# Designing a minibinder against a tail assembly chaperone

Target, a tail assembly chaperone: MMELTINEQIYGFNFGVGFLKEINKKVTMPDESIPKKMKEVGLKYYVAEMLDGDVLALIEILKTANVGTEPRVTEKMLSDYIDDESTDLDGLFEEVQDFLSKANATKKDFRKIQKAYEEQMEAEEEQKMAAKAMRDAMLPKEQTS

Starting binder: MRKIREIIKKIKREYKKLIEYIRALIDHYHENGGKISKRFLRFLIREAFNEFERKAEELLKLV

Backbone model:
């Protein structure tokens, strides 16, 4: 179980089946196999946003993982915690990702989402390199060759 | 020859499924504007293209 100390109190965060069910309900999209059906994909949405550095996605993941655990956190508590200059925000992102990668309920999905995210980043880098090469090939020196 | 035509038919079926899915994603995005980021929509579309490519490569191994 992941723990955070906020205002001198310890709060617990569980990335179990309960978390998976609650986070997935938050977002629905067409099913890739049967596009007329809807599929709950909230874990995919919030993990992809978190991997991209979205602080609001991180808060939603933490808030959802606290459901069913005492004491309860609020969105405001998590926001204030992150706003505190002493908080290691990069470390918090890494810790949440580490727990998602190891929890039985989430580890397979997390790895698939992470791989898909990495493929998207590679494709974006390839597009940047192709654009740079095209721009370089269009320099005026082409007229002297 | 007939085996190659069968493979092409299977690839065309997968492509048709891909287009139907992408259309459904775009329609859903517009109907629920603001709830899903445009970047997430692109993420799903790219994932679908990658899956199509993987399936096409598997079918081409039969050639």
């Amino acid at each position: 179980m992941m723990e955070l100390t906020i205002n001198e109190q310890i709060y617990g965060f569980n990335f179990g089946v309960g978390f998976l069910k609650e986070i997935n309900k938050k977002v629905t999209m067409p099913d890739e196999s049967i596009p007329k059906k809807m599929k709950e994909v909230g874990l995919k949405y919030y993990v992809a946003e978190m991997l991209d550095g979205d602080v609001l996605a991180l808060i939603e993941i933490l808030k959802t993982a606290n459901v069913g655990t005492e004491p309860r956190v609020t969105e405001k508590m998590l926001s204030d915690y992150i706003d505190d200059e002493s908080t290691d925000l990069d470390g918090l992102f890494e810790e949440v990702q580490d727990f998602l990668s190891k929890a039985n309920a989430t580890k397979k999905d997390f790895r698939k989402i992470q791989k898909a995210y990495e493929e998207q980043m590679e494709a974006e880098e390839e597009q940047k390199m192709a654009a740079k090469a095209m721009r370089d090939a269009m320099l005026p020196k082409e007229q002297t060759s | 020859m007939r085996k190659i035509r069968e493979i092409i038919k299977k690839i065309k079926r997968e492509y048709k499924k891909l287009i139907e899915y992408i259309r459904a994603l775009i329609d859903h995005y517009h109907e629920n504007g603001g709830k899903i980021s445009k970047r997430f929509l692109r993420f799903l579309i790219r994932e679908a293209f990658n899956e199509f490519e993987r399936k096409a490569e598997e079918l081409l191994k039969l050639v």

All structures and outcomes described here come from model predictions, and none from experiment.

## Round 1: L25G and F40H

At first pass, L25G with F40H is predicted to hurt binding badly. In the parent sequence, the best design so far, Leu25 in helix 1 rests against target Met29 and Pro30, and Phe40 in helix 2 against target Lys44 and Tyr45. Glycine removes a side chain and histidine is more polar, so both patches probably lose hydrophobic cover. The variant cannot be placed reliably and is dropped.

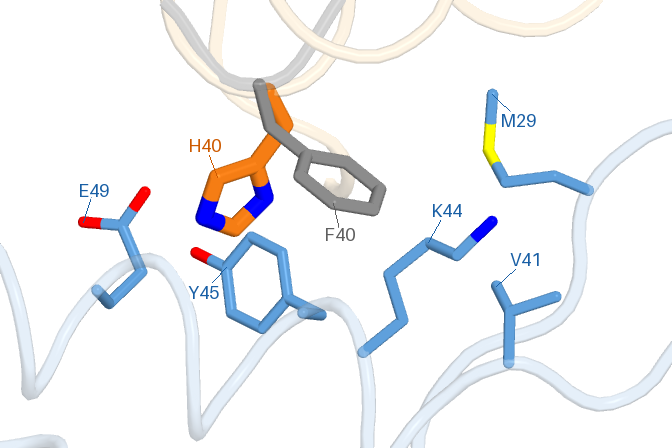
F40H laid onto the parent's pose near Lys44 and Tyr45, with the old side chain gray, the new one orange and target residues blue. In every panel, a dashed line is a polar contact in that particular model; the text follows the consensus of the predictions, so the two can differ.

## Round 2: Y21R and F40A

Judged against the parent sequence, the Y21R/F40A variant has a far looser predicted hold. Binder Tyr21 in helix 1 lies along the target loop formed by Pro30, Asp31, Glu32 and Pro35. Arginine might seem to suit those acids, but it lacks a ring to lay against proline, while alanine removes the ring at binder position 40. No dependable pose emerges, and neither mutation is kept.

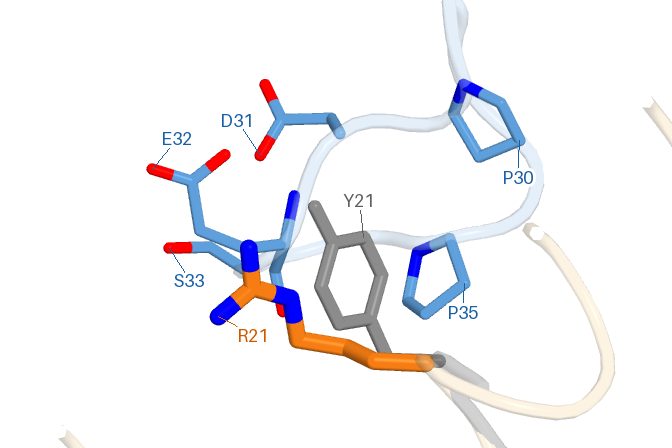
Y21R laid onto the parent's pose, beside target Pro30, Asp31, Glu32 and Pro35.

## Round 3: H28L and F40L

H28L and F40L together strongly disfavor predicted binding. Binder His28 in helix 1 hydrogen-bonds to the backbone of target Thr28 and touches target Met29, Pro30 and Met38. A leucine side chain cannot make that bond, nor reproduce the flat face of binder Phe40. The pose becomes uncertain, and the parent stays.

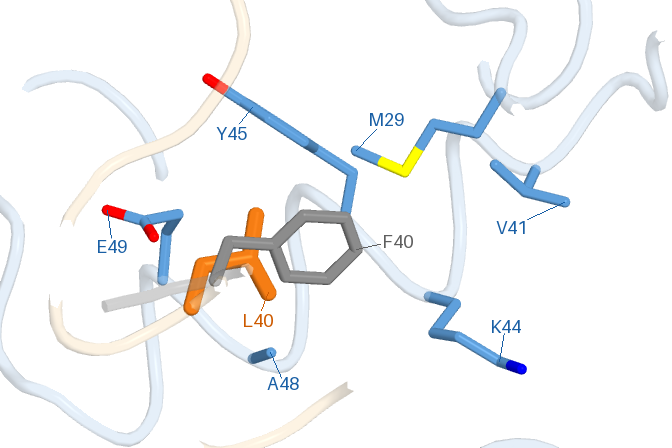
F40L near target Lys44 and Tyr45.

## Round 4: F40W and R46H

Benchmarked against the parent sequence, F40W/R46H ranks far lower for predicted binding. Tryptophan keeps binder position 40 aromatic but may be too bulky. Histidine shortens binder Arg46, which reaches from helix 2 to target Gln120 and Ala123. Without a reliable pose, neither effect can be separated out, and both mutations are discarded.

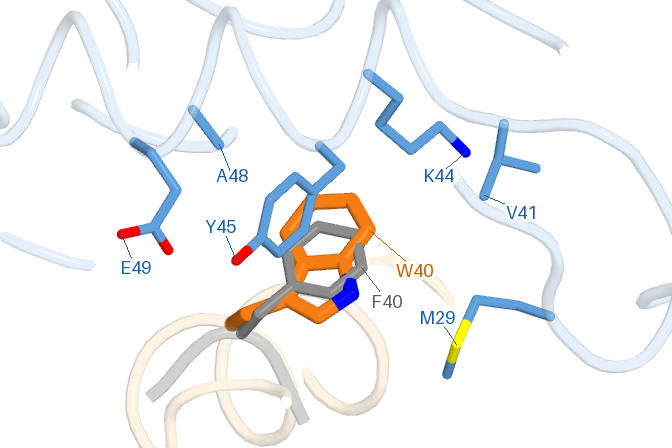
F40W among target Met29, Lys44 and Tyr45.

## Round 5: L25P and F43Y

L25P with F43Y looks very damaging to predicted binding. Proline probably distorts binder helix 1. Binder Phe43 in helix 2 nestles among target Lys44, Ala116, Tyr117 and Gln120, where an added hydroxyl may lack room or a partner. The model finds no convincing placement, so the parent stands.

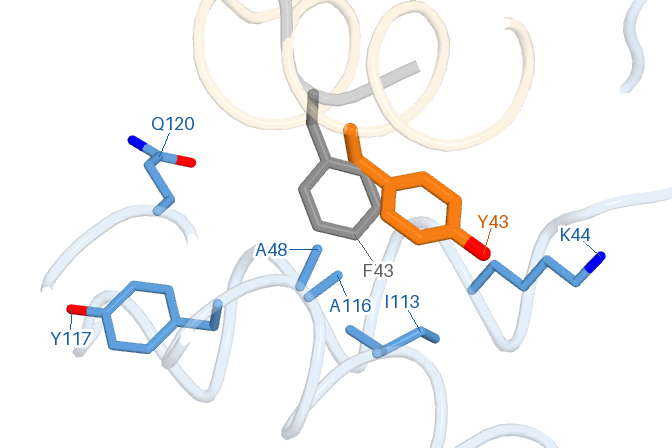
F43Y among target Lys44, Ala116, Tyr117 and Gln120.

## Round 6: A24I and R39V

The A24I/R39V variant is predicted to hold more loosely than the parent sequence. Binder Ile24 adds target Pro35 to alanine's contact with Pro30. In helix 2, binder Val39 gives up arginine's salt bridges to target Glu49 and Asp52, meeting Ala48, Ala116, Tyr117 and Gln120 instead.

The pose shifts: binder Tyr21 gains a hydrogen bond to the target backbone, but His28 loses its own. The new contacts apparently fail to repay the losses, and the pair is dropped.

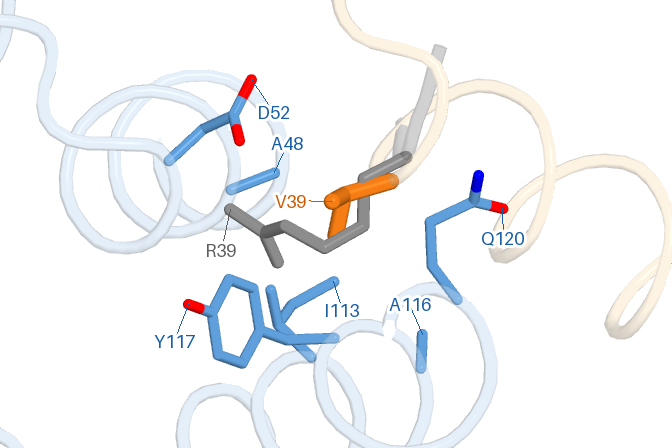
R39V near target Ala48, Asp52 and Tyr117, with the old binder laid onto the new pose.

## Round 7: K35F and L44R

K35F and L44R together weigh heavily against predicted binding. Binder Lys35, in the loop between the helices, only grazes target Tyr45, whereas Leu44 in helix 2 sits against target Met29. Arginine would put a charge beside that methionine and near target Lys44, plausibly a poor match. No trustworthy pose results, and the parent remains.

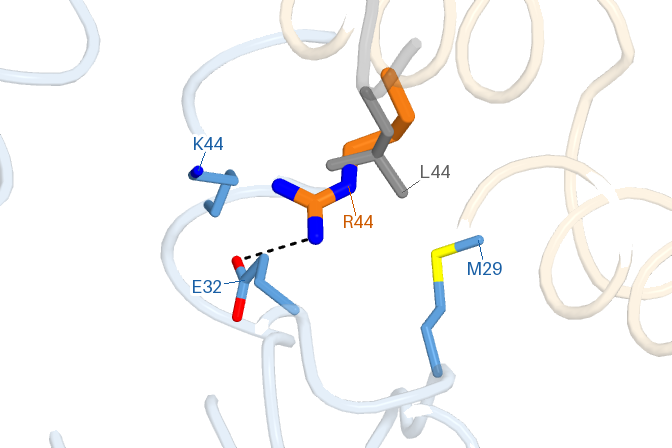
L44R near target Met29, Glu32 and Lys44.

## Round 8: Y21R and R39Y

Y21R/R39Y ranks far below the parent sequence for predicted binding. The binder loses both its ring against the target's proline-containing loop and its charge opposite target Glu49 and Asp52. Either loss could explain why the variant has no settled pose. It is not retained.

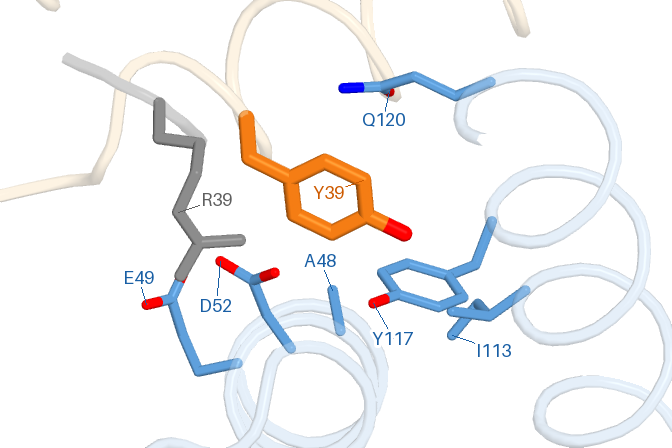
R39Y near target Glu49 and Asp52.

## Round 9: L44F and R46F

L44F with R46F appears to hurt binding in the prediction. Binder Phe44 keeps target Met29 and adds Val41 and Lys44, while binder Phe46 keeps target Gln120 and Ala123 and adds Glu119. The contacts do not explain the decline, a reminder that touching more of the target need not help. The parent stays.

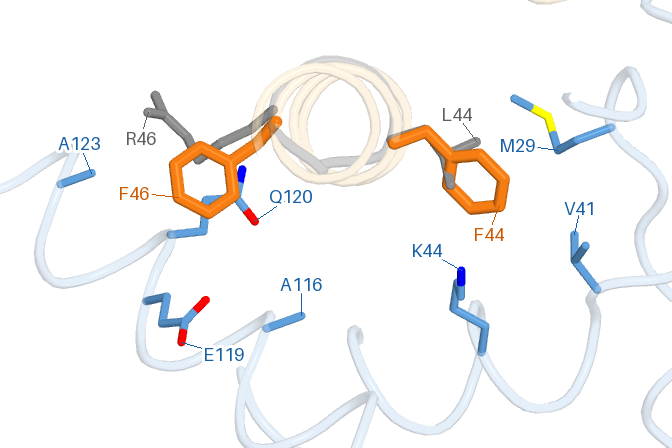
R46F and L44F, with target Met29, Lys44, Gln120 and Ala123.

## Round 10: L25F and L44R

Against the parent sequence, the predicted grip of L25F/L44R is much weaker. Both binder leucines touch target Met29. One becomes bulkier and the other charged, which may spoil a snug nonpolar fit. The variant cannot be positioned with confidence and is set aside.

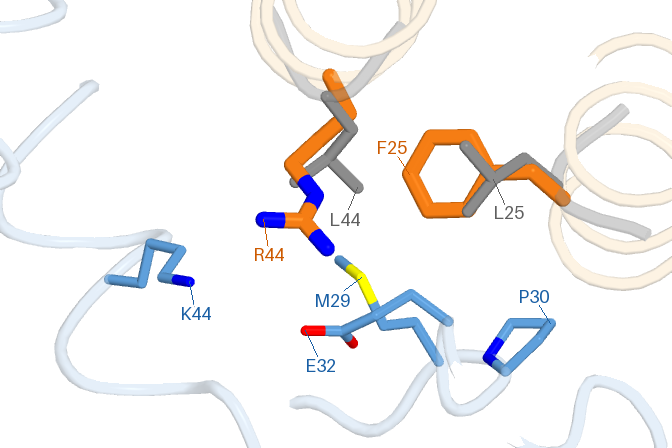
L44R and L25F around target Met29 and Pro30.

## Round 11: I36Q and F40Q

I36Q and F40Q together disfavor predicted binding. Binder Ile36, in the loop, originally touches target Met29 and Tyr45. Gln36 instead meets target Val27 and hydrogen-bonds to Thr28, while binder Gln40 lies against target Val27 and Tyr45.

The pose moves, and binder Tyr21 loses target Asp31 and Pro35. New hydrogen bonds seem a poor exchange for the original nonpolar fit, and neither mutation is kept.

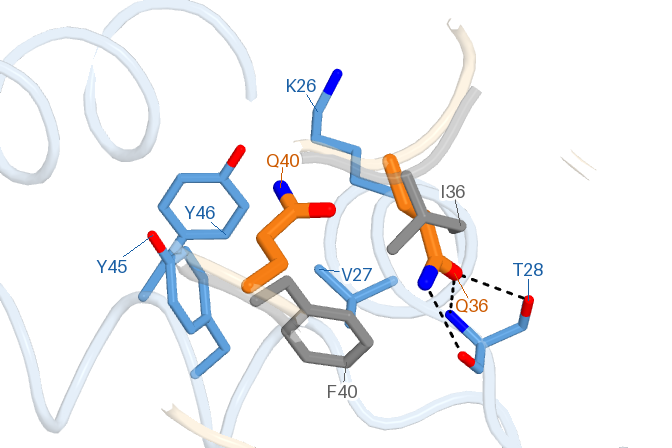
F40Q and I36Q near target Val27, Thr28 and Tyr45, with the old binder laid onto the new pose.

## Round 12: F40V and F43G

Compared with the parent sequence, F40V/F43G ranks lower for predicted binding. Binder Val40 touches target Tyr45 and Glu49 but no longer Lys44. Binder Gly43 merely brushes target Gln120. Removing both rings probably leaves this surface underfilled, and the parent is retained.

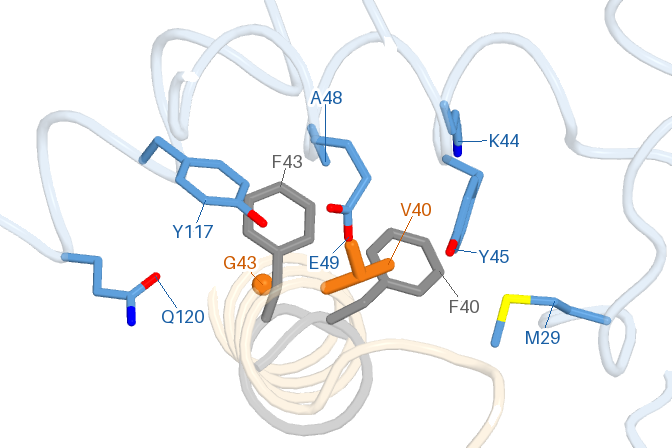
F40V and F43G, with target Lys44, Tyr45, Glu49 and Gln120.

## Round 13: F40Q and E47W

F40Q with E47W is predicted to harm binding severely. Tryptophan removes the salt bridge from binder Glu47 in helix 2 to target Lys44, and no reliable pose is found. F40Q still allowed a pose in round 11, so E47W may add damage, or Gln36 may have compensated there. The pair is dropped.

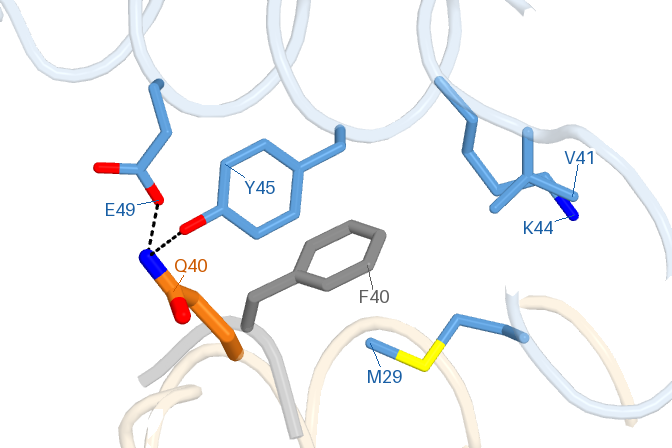
F40Q near target Lys44 and Tyr45.

## Round 14: I36T and R39L

The I36T/R39L variant has a looser modelled hold than the parent sequence. Binder Thr36 loses target Tyr45 and scarcely reaches Met29. Binder Leu39 touches target Asp52 and Tyr117 but cannot form salt bridges. Weaker nonpolar contact and lost charge pairing may both contribute, and the parent stays.

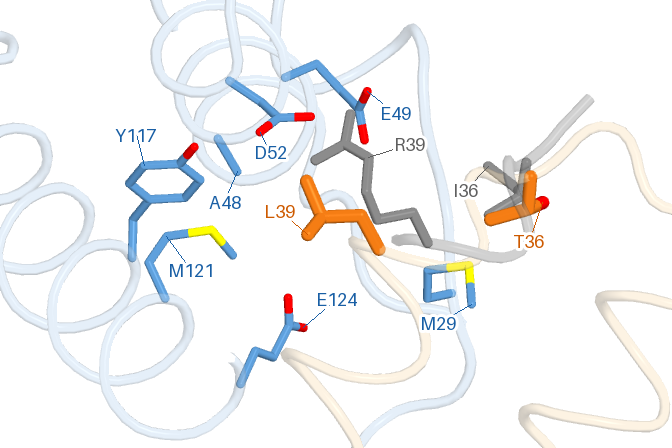
R39L and I36T, with target Met29, Glu49, Asp52 and Tyr117.

## Round 15: S37T and R46H

S37T and R46H together favor predicted binding. In the binder loop, Thr37 preserves serine's hydrogen bond to target Glu49 and also leans against that residue, plausibly through its extra methyl group. Binder His46 keeps target Gln120 but not Ala123, and binder Phe40 gains target Ala48.

Neither mutation can take sole credit, although R46H being tolerated here points toward F40W as the trouble in round 4. This variant becomes the parent sequence.

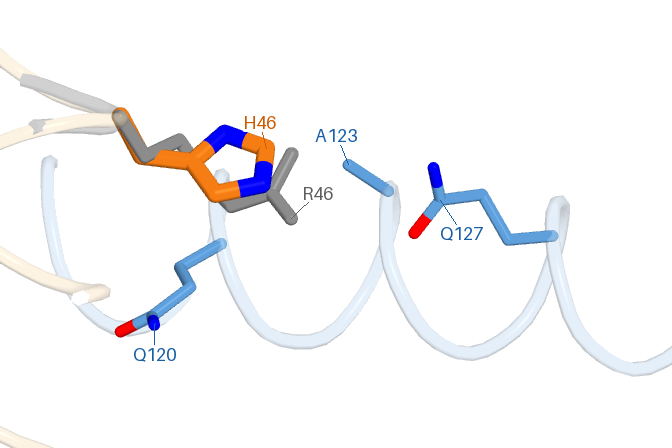
R46H near target Gln120, Ala123 and Gln127.

## Round 16: T37F and L44Y

Set against the new parent sequence, T37F/L44Y ranks far lower for predicted binding. Phenylalanine removes the binder's hydroxyl bond to target Glu49, and tyrosine brings a large, polar-tipped ring toward target Met29. The placement is unreliable, so the binder keeps Thr37 and Leu44.

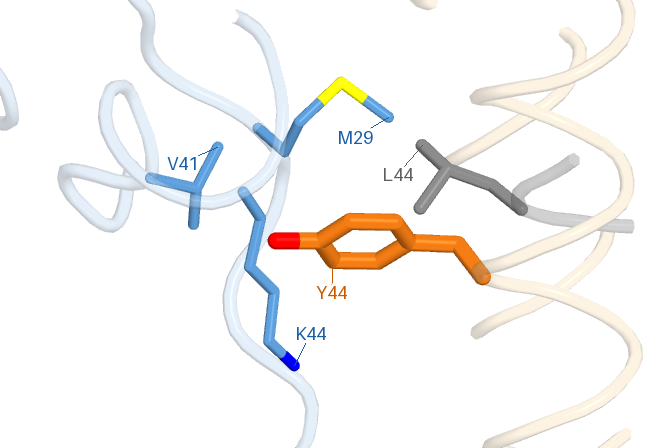
L44Y near target Met29, Val41 and Lys44.

## Round 17: K17I and I36V

K17I with I36V seems to help predicted binding. Binder Lys17 in helix 1 has no steady target contact, whereas Ile17 rests against target Ser33. Binder Val36 is smaller than isoleucine yet keeps target Met29 and Tyr45, which the polar replacements did not. The gain may come from extending the interface while preserving that fit, though the mutations are not tested separately. Both are kept.

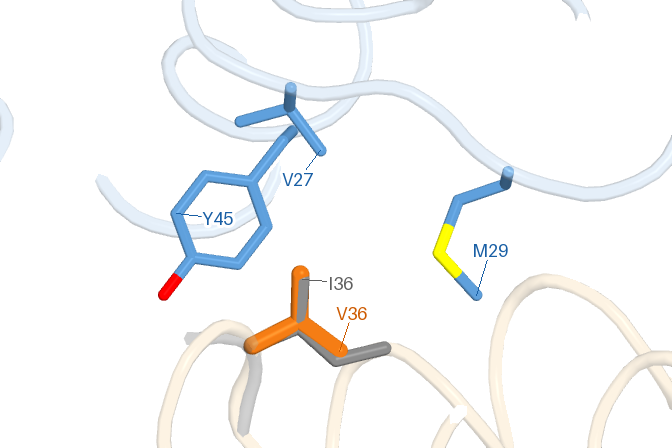
I36V beside target Val27, Met29 and Tyr45.

## The resulting design

The best design carries K17I, I36V, S37T and R46H. It ranks far above the start for predicted binding, with a confidently modelled interface.

Final binder: MRKIREIIKKIKREYKILIEYIRALIDHYHENGGKVTKRFLRFLIHEAFNEFERKAEELLKLV

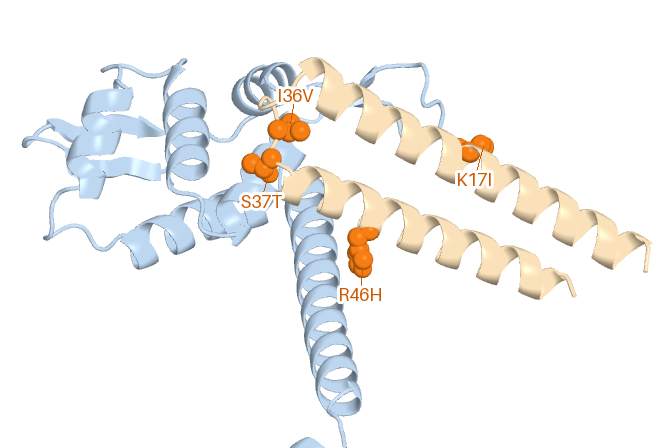
The final complex, with the target pale blue, the binder pale orange and the side chains that differ from the start as orange spheres.

## What this target wants

Because every mutation comes in a pair, these preferences are inferences. Along the target stretch from Thr28 to Pro35, the predictions favor binder Tyr21 against the prolines, His28 bonding to the backbone, a small Ala24, Leu25 and a nonpolar Ile17. Target Met29 appears best served by modest aliphatic side chains, here binder Val36 and Leu44.

Against the target helices, the predictions favor phenylalanine at binder positions 40 and 43. Polar partners surround these rings: binder Thr37 with target Glu49, binder Arg39 with target Glu49 and Asp52, and binder Glu47 with target Lys44. In the final model, binder Arg42 also pairs with target Glu124, binder Asn50 bonds to target Glu119, and binder His46 lies against target Gln120 and its neighbors.

The predictions argue against replacing binder Tyr21, Phe40 or Phe43, removing the charge at 39, making 36 polar, or putting bulk or charge at 44. Glycine, proline and phenylalanine at 25 also appear only in much weaker predicted binders. They favor small adjustments that preserve existing contacts and add to them at the edges.